Target, an XRE family transcriptional regulator from Thioalkalivibrio: MHCETGSMTEDIRDVVVELDGLSRTVPGIRGMFCDTCKEIEFCDGDSAARYAEVMDALIAERKTALALEVRNLRKKLKLTQRQASMIFGGGINAFSRYERGVTEPSRAVMTLLHVMERHPEIRDELCKEQGL

Starting minibinder: GPRTLEEAVEFAREQLPWVRERFPPDDPGVQEFRHNARYLLWLAEELERREAGGHPEDSPRSREIRRRIARYAQRAEDVLERILRGQ

Structure prediction before any mutation:
């Protein structure tokens, strides 16, 4: 499925799970490991469930961190959620949804937020275009 | 409506190689998709093993596995839509 040149080795290993700069270690995973492509085929349900729980937690942690980052950027820019939604689009509730973690902001939204944070003249121009 | 179990399995099997070939493997959305799709496949295999071992399809454990398959399939679909839309 994943790698034809690597061989799978049955083993018990502590597995580091990484997502977007976040990481956690899942101890004692029993499975078939490929040392070339790093794929894992779990040998038992306990290992599969524990790995899945950690990955689910990392996904949730990333969502929380992203929502907080959006809120912090918006506050630094001196914008209400409504004002930010007017500038960035996505509907009047867009930033409320980003900051509650219901919807993930696009890369473009995050990039523009960071650009506005670093360049106040761009922030001011975009606000002026929206009558703010 | 929601996908059947068979549709969820087919979706995951079809989309995993397609996503791997089209998107950067270190993209957080791709990693999230792969996690949800692979785990639902693992759950489907577990359900198949239970039924082959004689466990009733309507047992509490088998119903729980089916609910989890549906949940992970929906998550995988939502993530894929996000990847395709919000690149």
């Amino acid at each position: 499925m994943h790698c034809e040149t690597g061989s799978m080795t049955e083993d018990i290993r502590d597995v580091v799970v990484e997502l977007d700069g976040l990481s956690r270690t899942v101890p004692g995973i029993r499975g078939m490991f490929c040392d070339t492509c790093k794929e894992i085929e779990f040998c038992d349900g306990d290992s599969a469930a524990r790995y899945a729980e950690v990955m689910d937690a990392l996904i949730a942690e990333r969502k929380t961190a992203l929502a907080l980052e959006v809120r912090n950027l918006r506050k630094k820019l001196k914008l209400t959620q409504r004002q930010a939604s007017m500038i960035f689009g996505g509907g009047i509730n867009a930033f409320s949804r980003y900051e509650r973690g219901v919807t993930e902001p696009s890369r473009a939204v995050m990039t523009l937020l960071h650009v506005m944070e670093r360049h106040p003249e761009i922030r001011d121009e975009l606000c002026k275009e929206q009558g703010l | 409506g929601p996908r059947t179990l068979e549709e969820a399995v087919e979706f995951a099997r079809e989309q995993l190689p397609w996503v791997r070939e089209r998107f950067p493997p270190d993209d957080p959305g791709v990693q999230e998709f792969r996690h949800n799709a692979r785990y639902l496949l693992w759950l489907a295999e577990e359900l198949e093993r239970r039924e082959a071992g004689g466990h009733p399809e309507d047992s509490p454990r088998s119903r729980e596995i089916r609910r989890r398959i549906a949940r992970y399939a929906q998550r995988a679909e939502d993530v894929l839509e996000r990847i395709l839309r919000g690149q």

The structures and outcomes described here were computed, not measured, and real binding may differ.

## Step 1

At first pass, Q31->Y with Y39->F seemed to hurt predicted binding badly. In the starting design, the binder's Q31 lay against target L19, and its Y39 covered target A48 and A52. The variant could not be placed reliably, so neither the added bulk at 31 nor the missing hydroxyl at 39 could be singled out.

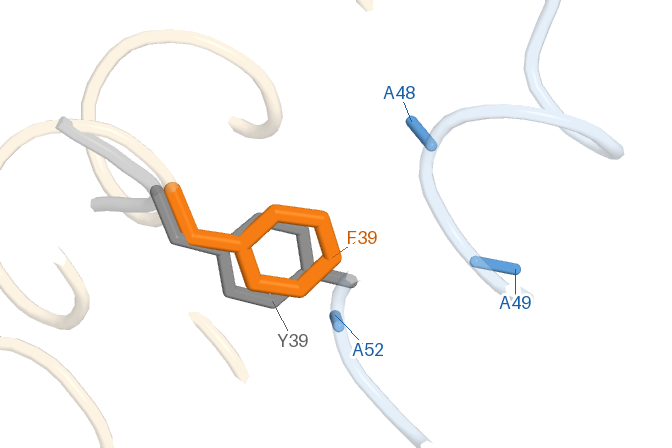
Y39->F beside target A48, A49 and A52, with the old side chain gray, the new one orange and target residues blue. Only one of the repeated predictions is pictured each time, with dashes for its possible hydrogen bonds; the text counts only contacts that most of the models share.

## Step 2

E32->K with R82->F was predicted to make the binder far less potent than the parent sequence. E32 had rested on target I59, and R82 had formed a salt bridge with target E104. Each also sat near a like charge, target E104 and R62 respectively. Removing those repulsions looked attractive, but phenylalanine cannot form a salt bridge, and no dependable binding position emerged.

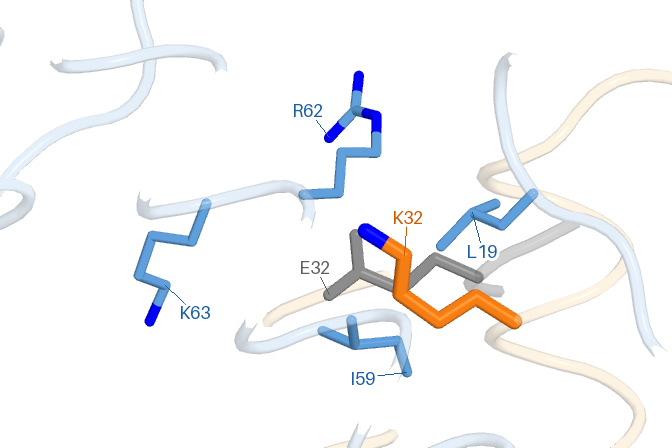
E32->K with target L19, I59, R62 and K63.

## Step 3

Under Q31->H, E32->Q, Y39->N and Q87->N, predicted binding was severely impaired. The original residues had met target L19, I59, the A48/A52 patch and, faintly, R107, respectively. The new arrangement was uncertain. A small polar asparagine may have been a poor cover for the alanine methyl groups that the tyrosine ring had shielded.

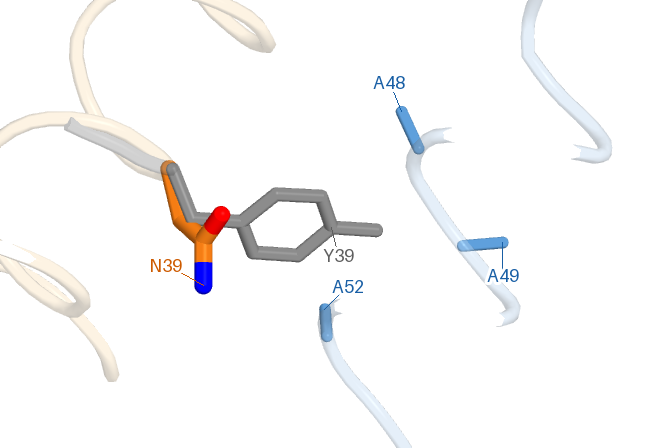
Y39->N laid onto the parent's pose, with target A48, A49 and A52.

## Step 4

Computed against the parent sequence, N36->H with Q87->A came out positive for binding. N36, in the binder's second helix, had made no lasting contact, while the larger histidine just reached target D56 and I59. At the C-terminus, alanine gave up a faint touch with target R107. Such small differences did not clearly explain the gain. Both replacements were carried forward.

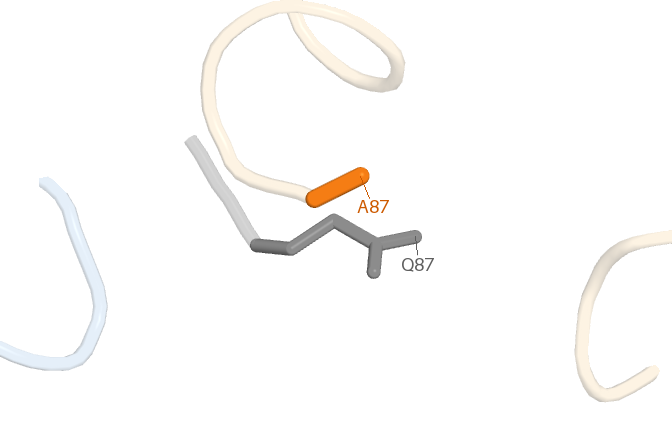
Q87->A, with no target residue near enough to be drawn.

## Step 5

For the variant with P28->G, E32->W, R38->Q and Y39->F, predicted affinity declined steeply. P28 had nestled against target D20 and R62, and R38 had paired with target E39 while hydrogen bonding to the backbone of target I40. E32 and Y39 had covered target I59 and the alanine patch. No trustworthy complex resulted, perhaps because flexibility, bulk and lost charge all disturbed the second helix at once.

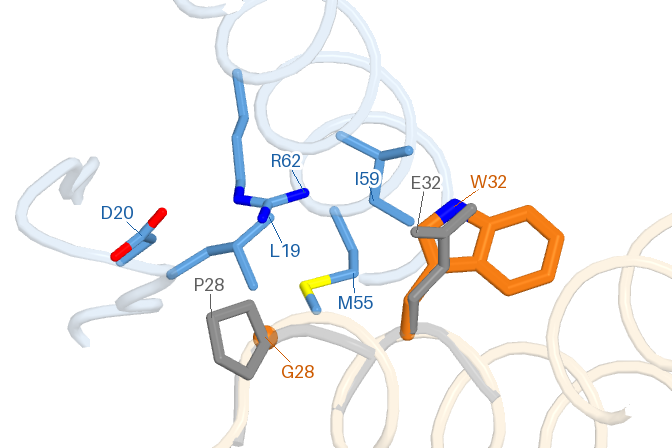
E32->W and P28->G laid onto the parent's pose, with target L19, D20, M55, I59 and R62.

## Step 6

The predicted consequence of Q31->I with R61->P was preserved binding. Isoleucine leaned on target L19 as glutamine had, suggesting that this contact needed a nonpolar surface more than an amide. Position 61, in the third helix, stayed clear of the target. The parent sequence was retained.

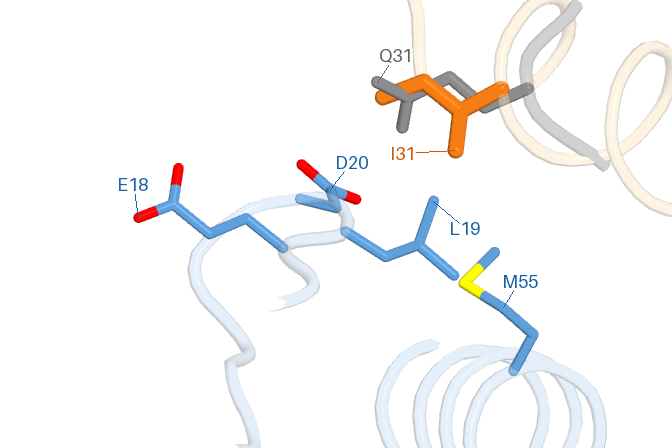
Q31->I with target E18, L19, D20 and M55.

## Step 7

On a first look, P25->Q, P28->R, W42->F and R82->E seemed to hurt predicted binding. R28 added contact with target L19 and a salt bridge to target E104, but brought its positive charge close to target R62. E82 turned the old salt bridge with E104 into a pairing of like charges, a plausible cost. The binder's F42 kept target G45 and A48 but lost D44, and position 25 remained outside the interface.

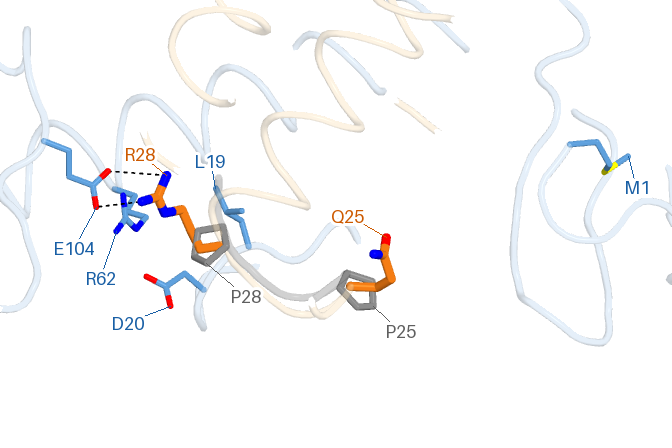
P28->R and P25->Q with target M1, L19, D20, R62 and E104.

## Step 8

G29->N, W42->F, R68->Q and G86->N together were predicted to make the binder more potent than the parent sequence. Where the glycines had offered no contact, N29 hydrogen bonded to target E104 and N86 lay against target S106. The binder's F42 traded target D44 for the target's own F42, a more natural partner for a nonpolar ring, and kept G45 and A48. Position 68 stayed off the target.

Elsewhere, Y39 gained target A49, H35 left target I59, and R82 was no longer close to target R62. The credit could not be divided, and all four replacements were carried forward.

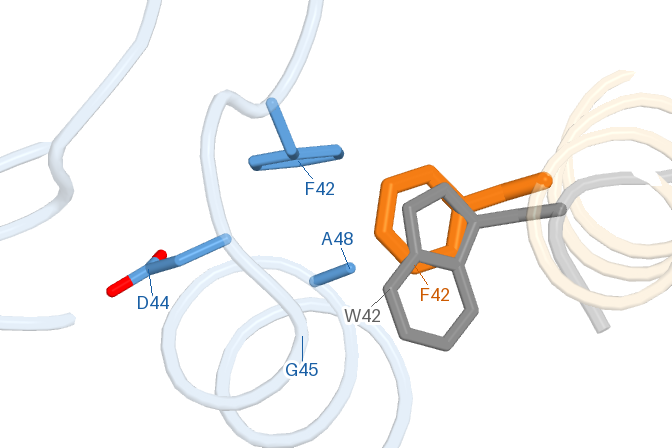
W42->F with target F42, D44, G45 and A48.

## Step 9

With P28->R and R85->K, modelled binding was impaired. R28 formed salt bridges with target D20 and E104, yet again sat near target R62. K85 lost the arginine's hydrogen bond to the E104 backbone, and N29 lost its bond to E104 too. The new salt bridges apparently did not make up for the repulsion and lost bonds.

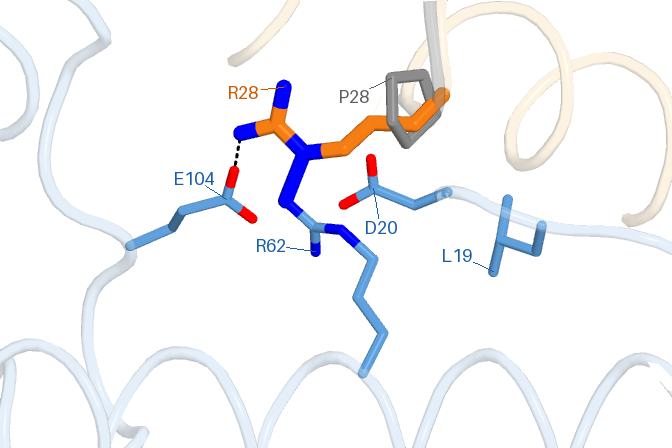
P28->R with target L19, D20, R62 and E104.

## Step 10

Relative to the parent sequence, the computed outcome of R20->H, N29->Q, H35->S and Y39->F was strongly negative for binding. H35 had lain across target A52 and M55 and hydrogen bonded to target D56, whereas the short serine kept only M55. Q29 merely brushed target E104, H20 lost a faint touch with target M1 and H2, and F39 still covered the alanines.

The binder also shifted, separating its F42 from target F42 and loosening R82's fit against E104. Shrinking the central histidine was a likely contributor.

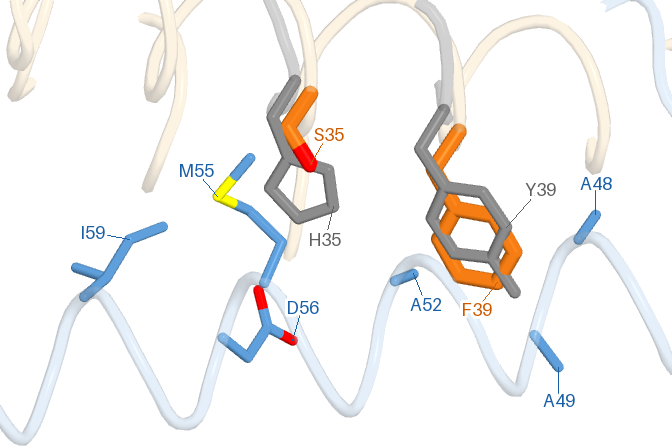
Y39->F and H35->S with target A48, A49, A52, M55, D56 and I59.

## Step 11

The variant carrying R20->L, P28->H, R34->Y and H35->S fell sharply in predicted affinity. Its placement was unreliable, so only the old contacts offered clues. R34 had formed a salt bridge with target E39, which tyrosine cannot do, and H35 was again shortened. The contacts of P28 with target D20 and R62, and R20's marginal one with the target's N-terminus, were also at stake.

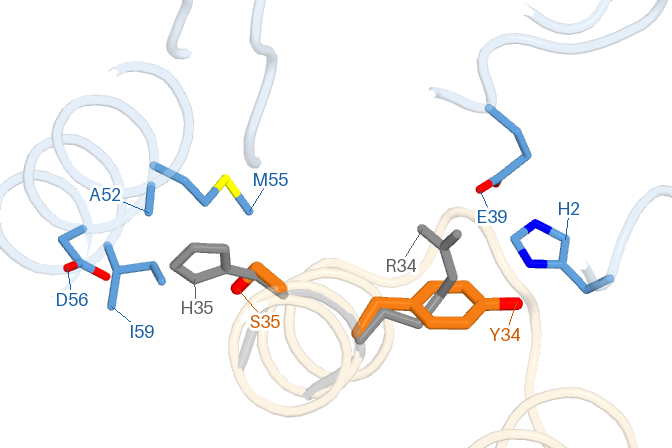
H35->S and R34->Y laid onto the parent's pose, with target H2, E39, A52, M55, D56 and I59.

## Step 12

The expected result of R20->L, R34->L, H35->F and Y39->L was greatly weakened binding. All four replacements were nonpolar. They removed the charge that paired R34 with target E39 and the ring nitrogen that bonded H35 to target D56. No credible pose was found, suggesting that hydrophobic surface alone could not substitute for these polar partners.

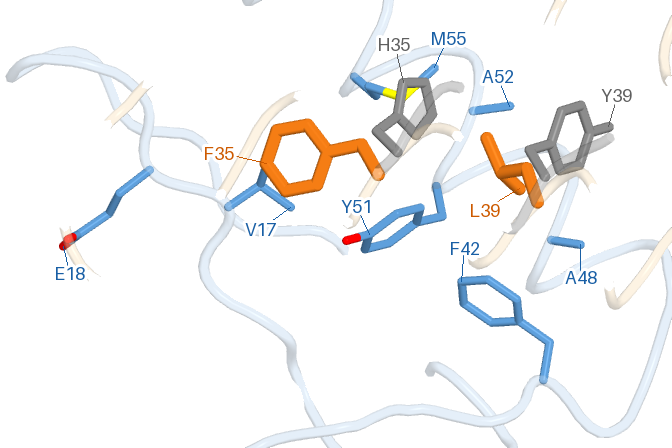
H35->F and Y39->L with target V17, E18, F42, A48, Y51, A52 and M55.

## Step 13

At first pass, R20->Q, N29->D, R38->A and R75->I appeared very harmful to predicted binding. R38 and R75 had formed salt bridges with target E39 and D56, respectively, and N29 had bonded to target E104. Removing three arginines and adding an aspartate probably suited these acidic sites poorly, although the complex was too uncertain to inspect.

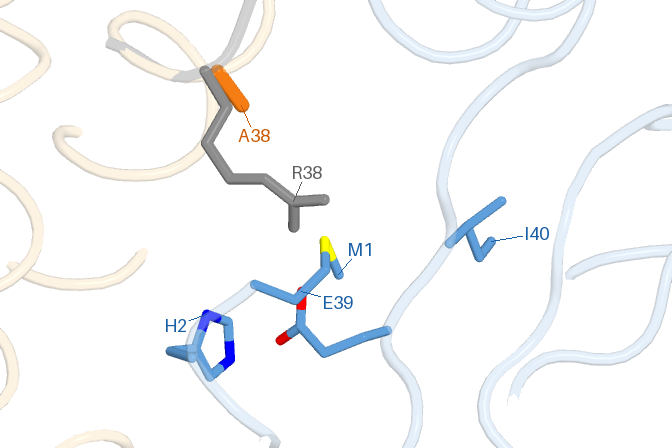
R38->A laid onto the parent's pose, with target M1, H2, E39 and I40.

## Step 14

R20->M, R34->Q, R38->Q and Y72->H were expected to leave the binder much less potent than the parent sequence. Both arginines that had paired with target E39 became neutral. Y72 had rested against target D56 and hydrogen bonded to it, and histidine may have been too short to do the same. The variant found no convincing position on the target.

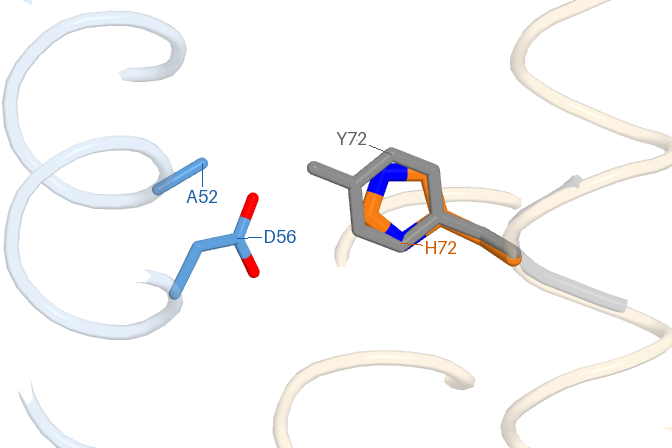
Y72->H laid onto the parent's pose, with target A52 and D56.

## Step 15

Under E10->A, N29->S, Q31->I and L40->A, predicted binding was preserved. I31 again lay against target L19, and positions 10 and 40 were outside the interface. S29 only grazed target E104, so the N29 hydrogen bond seemed dispensable in this setting. H35 regained target I59, while E32 and R82 came near the like charges of target E104 and R62. The parent sequence stayed in place.

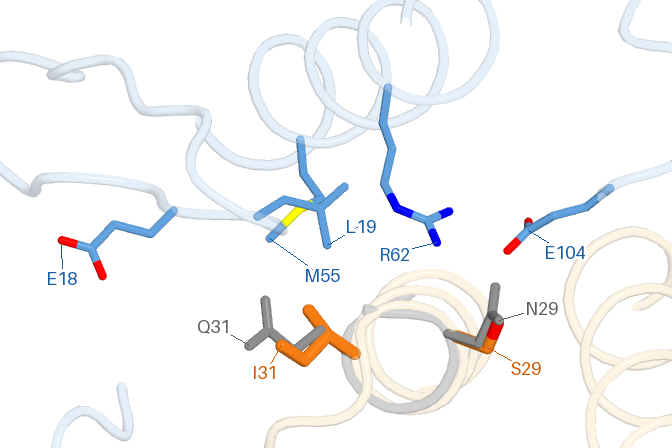
Q31->I and N29->S with target E18, L19, M55, R62 and E104.

## Step 16

Computed against the parent sequence, Y39->F with Y72->F was negative for binding. Each replacement removed only a hydroxyl. F39 kept target A48 and A52 but lost A49, while F72 lost the hydrogen bond to target D56 and retained just a glancing contact. That bond offered the clearer explanation, though every variant containing F39 had also ranked below its parent.

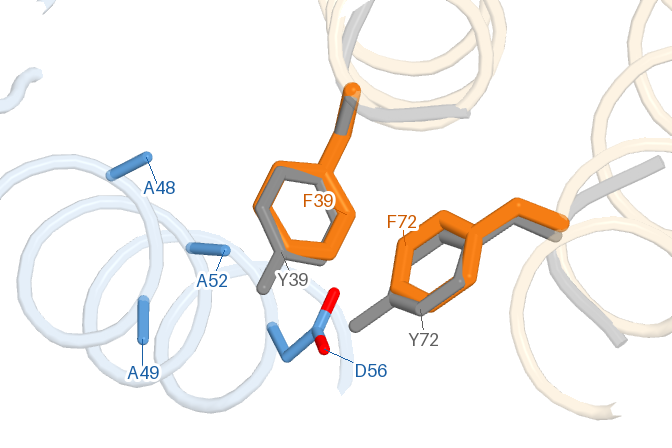
Y39->F and Y72->F with target A48, A49, A52 and D56.

## Step 17

For the variant with P28->M, R38->T, F42->Y and Y72->I, modelled affinity dropped heavily. T38 no longer reached target E39 or I40, and I72 no longer reached target D56. M28 kept target D20 but lost R62. Y42 gained a hydrogen bond to the backbone of target G45 but left target F42, and N29's bond to target E104 disappeared. The lost polar anchors probably outweighed the new bond.

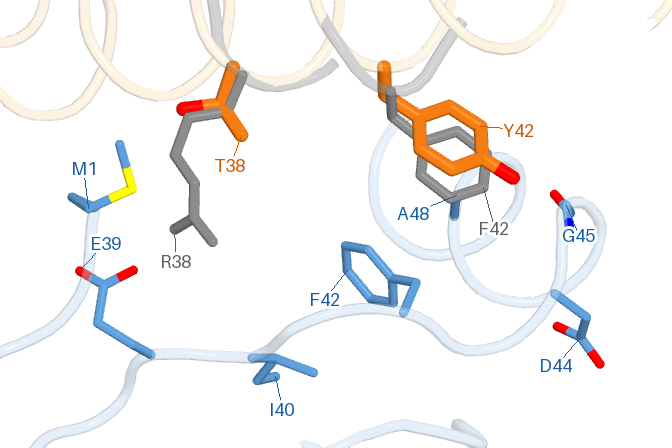
F42->Y and R38->T with target M1, E39, I40, F42, D44, G45 and A48.

## Step 18

The computed consequence of Q31->I, E45->G, R61->P and V79->A was essentially unchanged binding. Isoleucine once more maintained the contact with target L19, and the other three positions did not engage the target before or after. N86 picked up a hydrogen bond to the backbone of target R107 without evident benefit. These replacements were not kept.

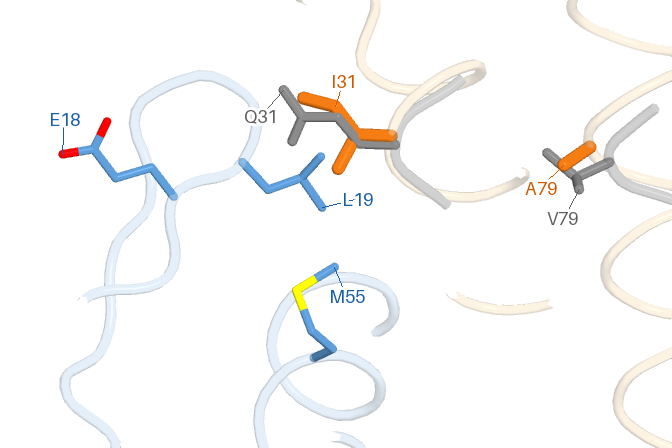
Q31->I and V79->A with target E18, L19 and M55.

## Step 19

On a first look, R20->F, N29->E, Y39->F and F42->L seemed to hurt predicted binding. E29 put a negative charge against target E104, and R82 no longer fitted snugly against that residue. L42 held target F42 but lost G45 and A48, perhaps for lack of a broad ring. F39 kept its alanine contacts, and F20 was clear of the target. Target K63 gained a salt bridge with E32 but also came near the positive R82. The parent sequence was retained.

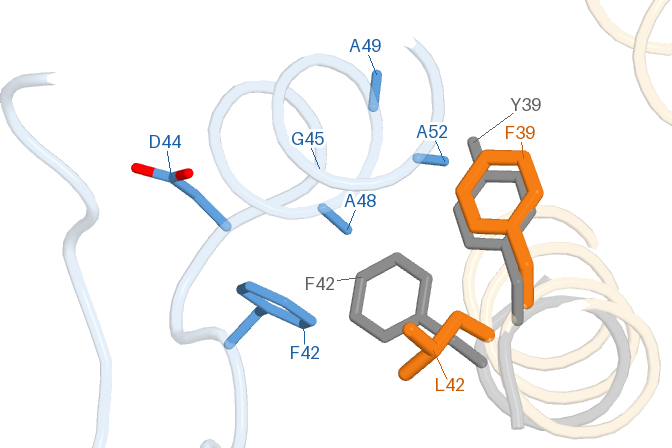
Y39->F and F42->L with target F42, D44, G45, A48, A49 and A52.

## Best design and lessons

The best design came from step 8 and combined G29->N, N36->H, W42->F, R68->Q, G86->N and Q87->A. It was predicted to bind better than the start, with a confidently modelled interface.

Final sequence: GPRTLEEAVEFAREQLPWVRERFPPDDPNVQEFRHHARYLLFLAEELERREAGGHPEDSPRSREIRRQIARYAQRAEDVLERILRNA

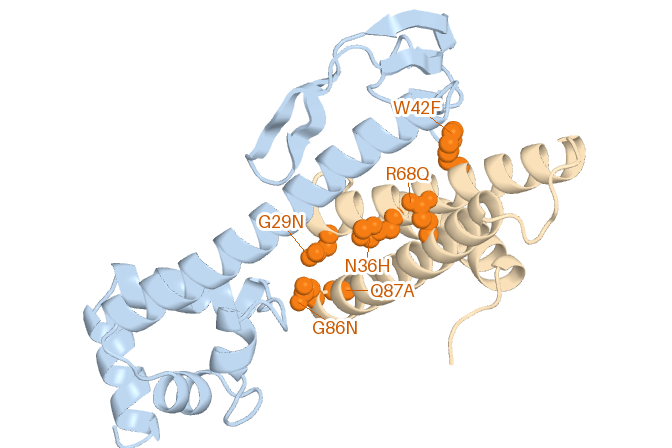
The whole final complex, with the target pale blue, the binder pale orange and side chains that differ from the start as orange spheres.

Because replacements always came in groups, preferences at single positions remain inferences. The predictions favored rings along the binder's second helix: H35 over target A52 and M55, Y39 over target A48, A49 and A52, and F42 against target F42, G45 and A48. Beside them, compact P28 suited target D20 and R62, E32 rested on target I59, and either glutamine or isoleucine at 31 served for target L19.

They also favored positive charges and hydrogen bond donors facing the target's acids: R34 and R38 for E39; H35, Y72 and R75 for D56; and R82 and R85 for E104. Asparagines at 29 and 86 added contacts with target E104 and S106, although serine was tolerated at 29.

The predictions argued against removing those arginines or the tyrosine hydroxyls, shrinking the rings at 35 and 39, placing acids at 29 or 82 near target E104, and putting arginine at 28 beside target R62.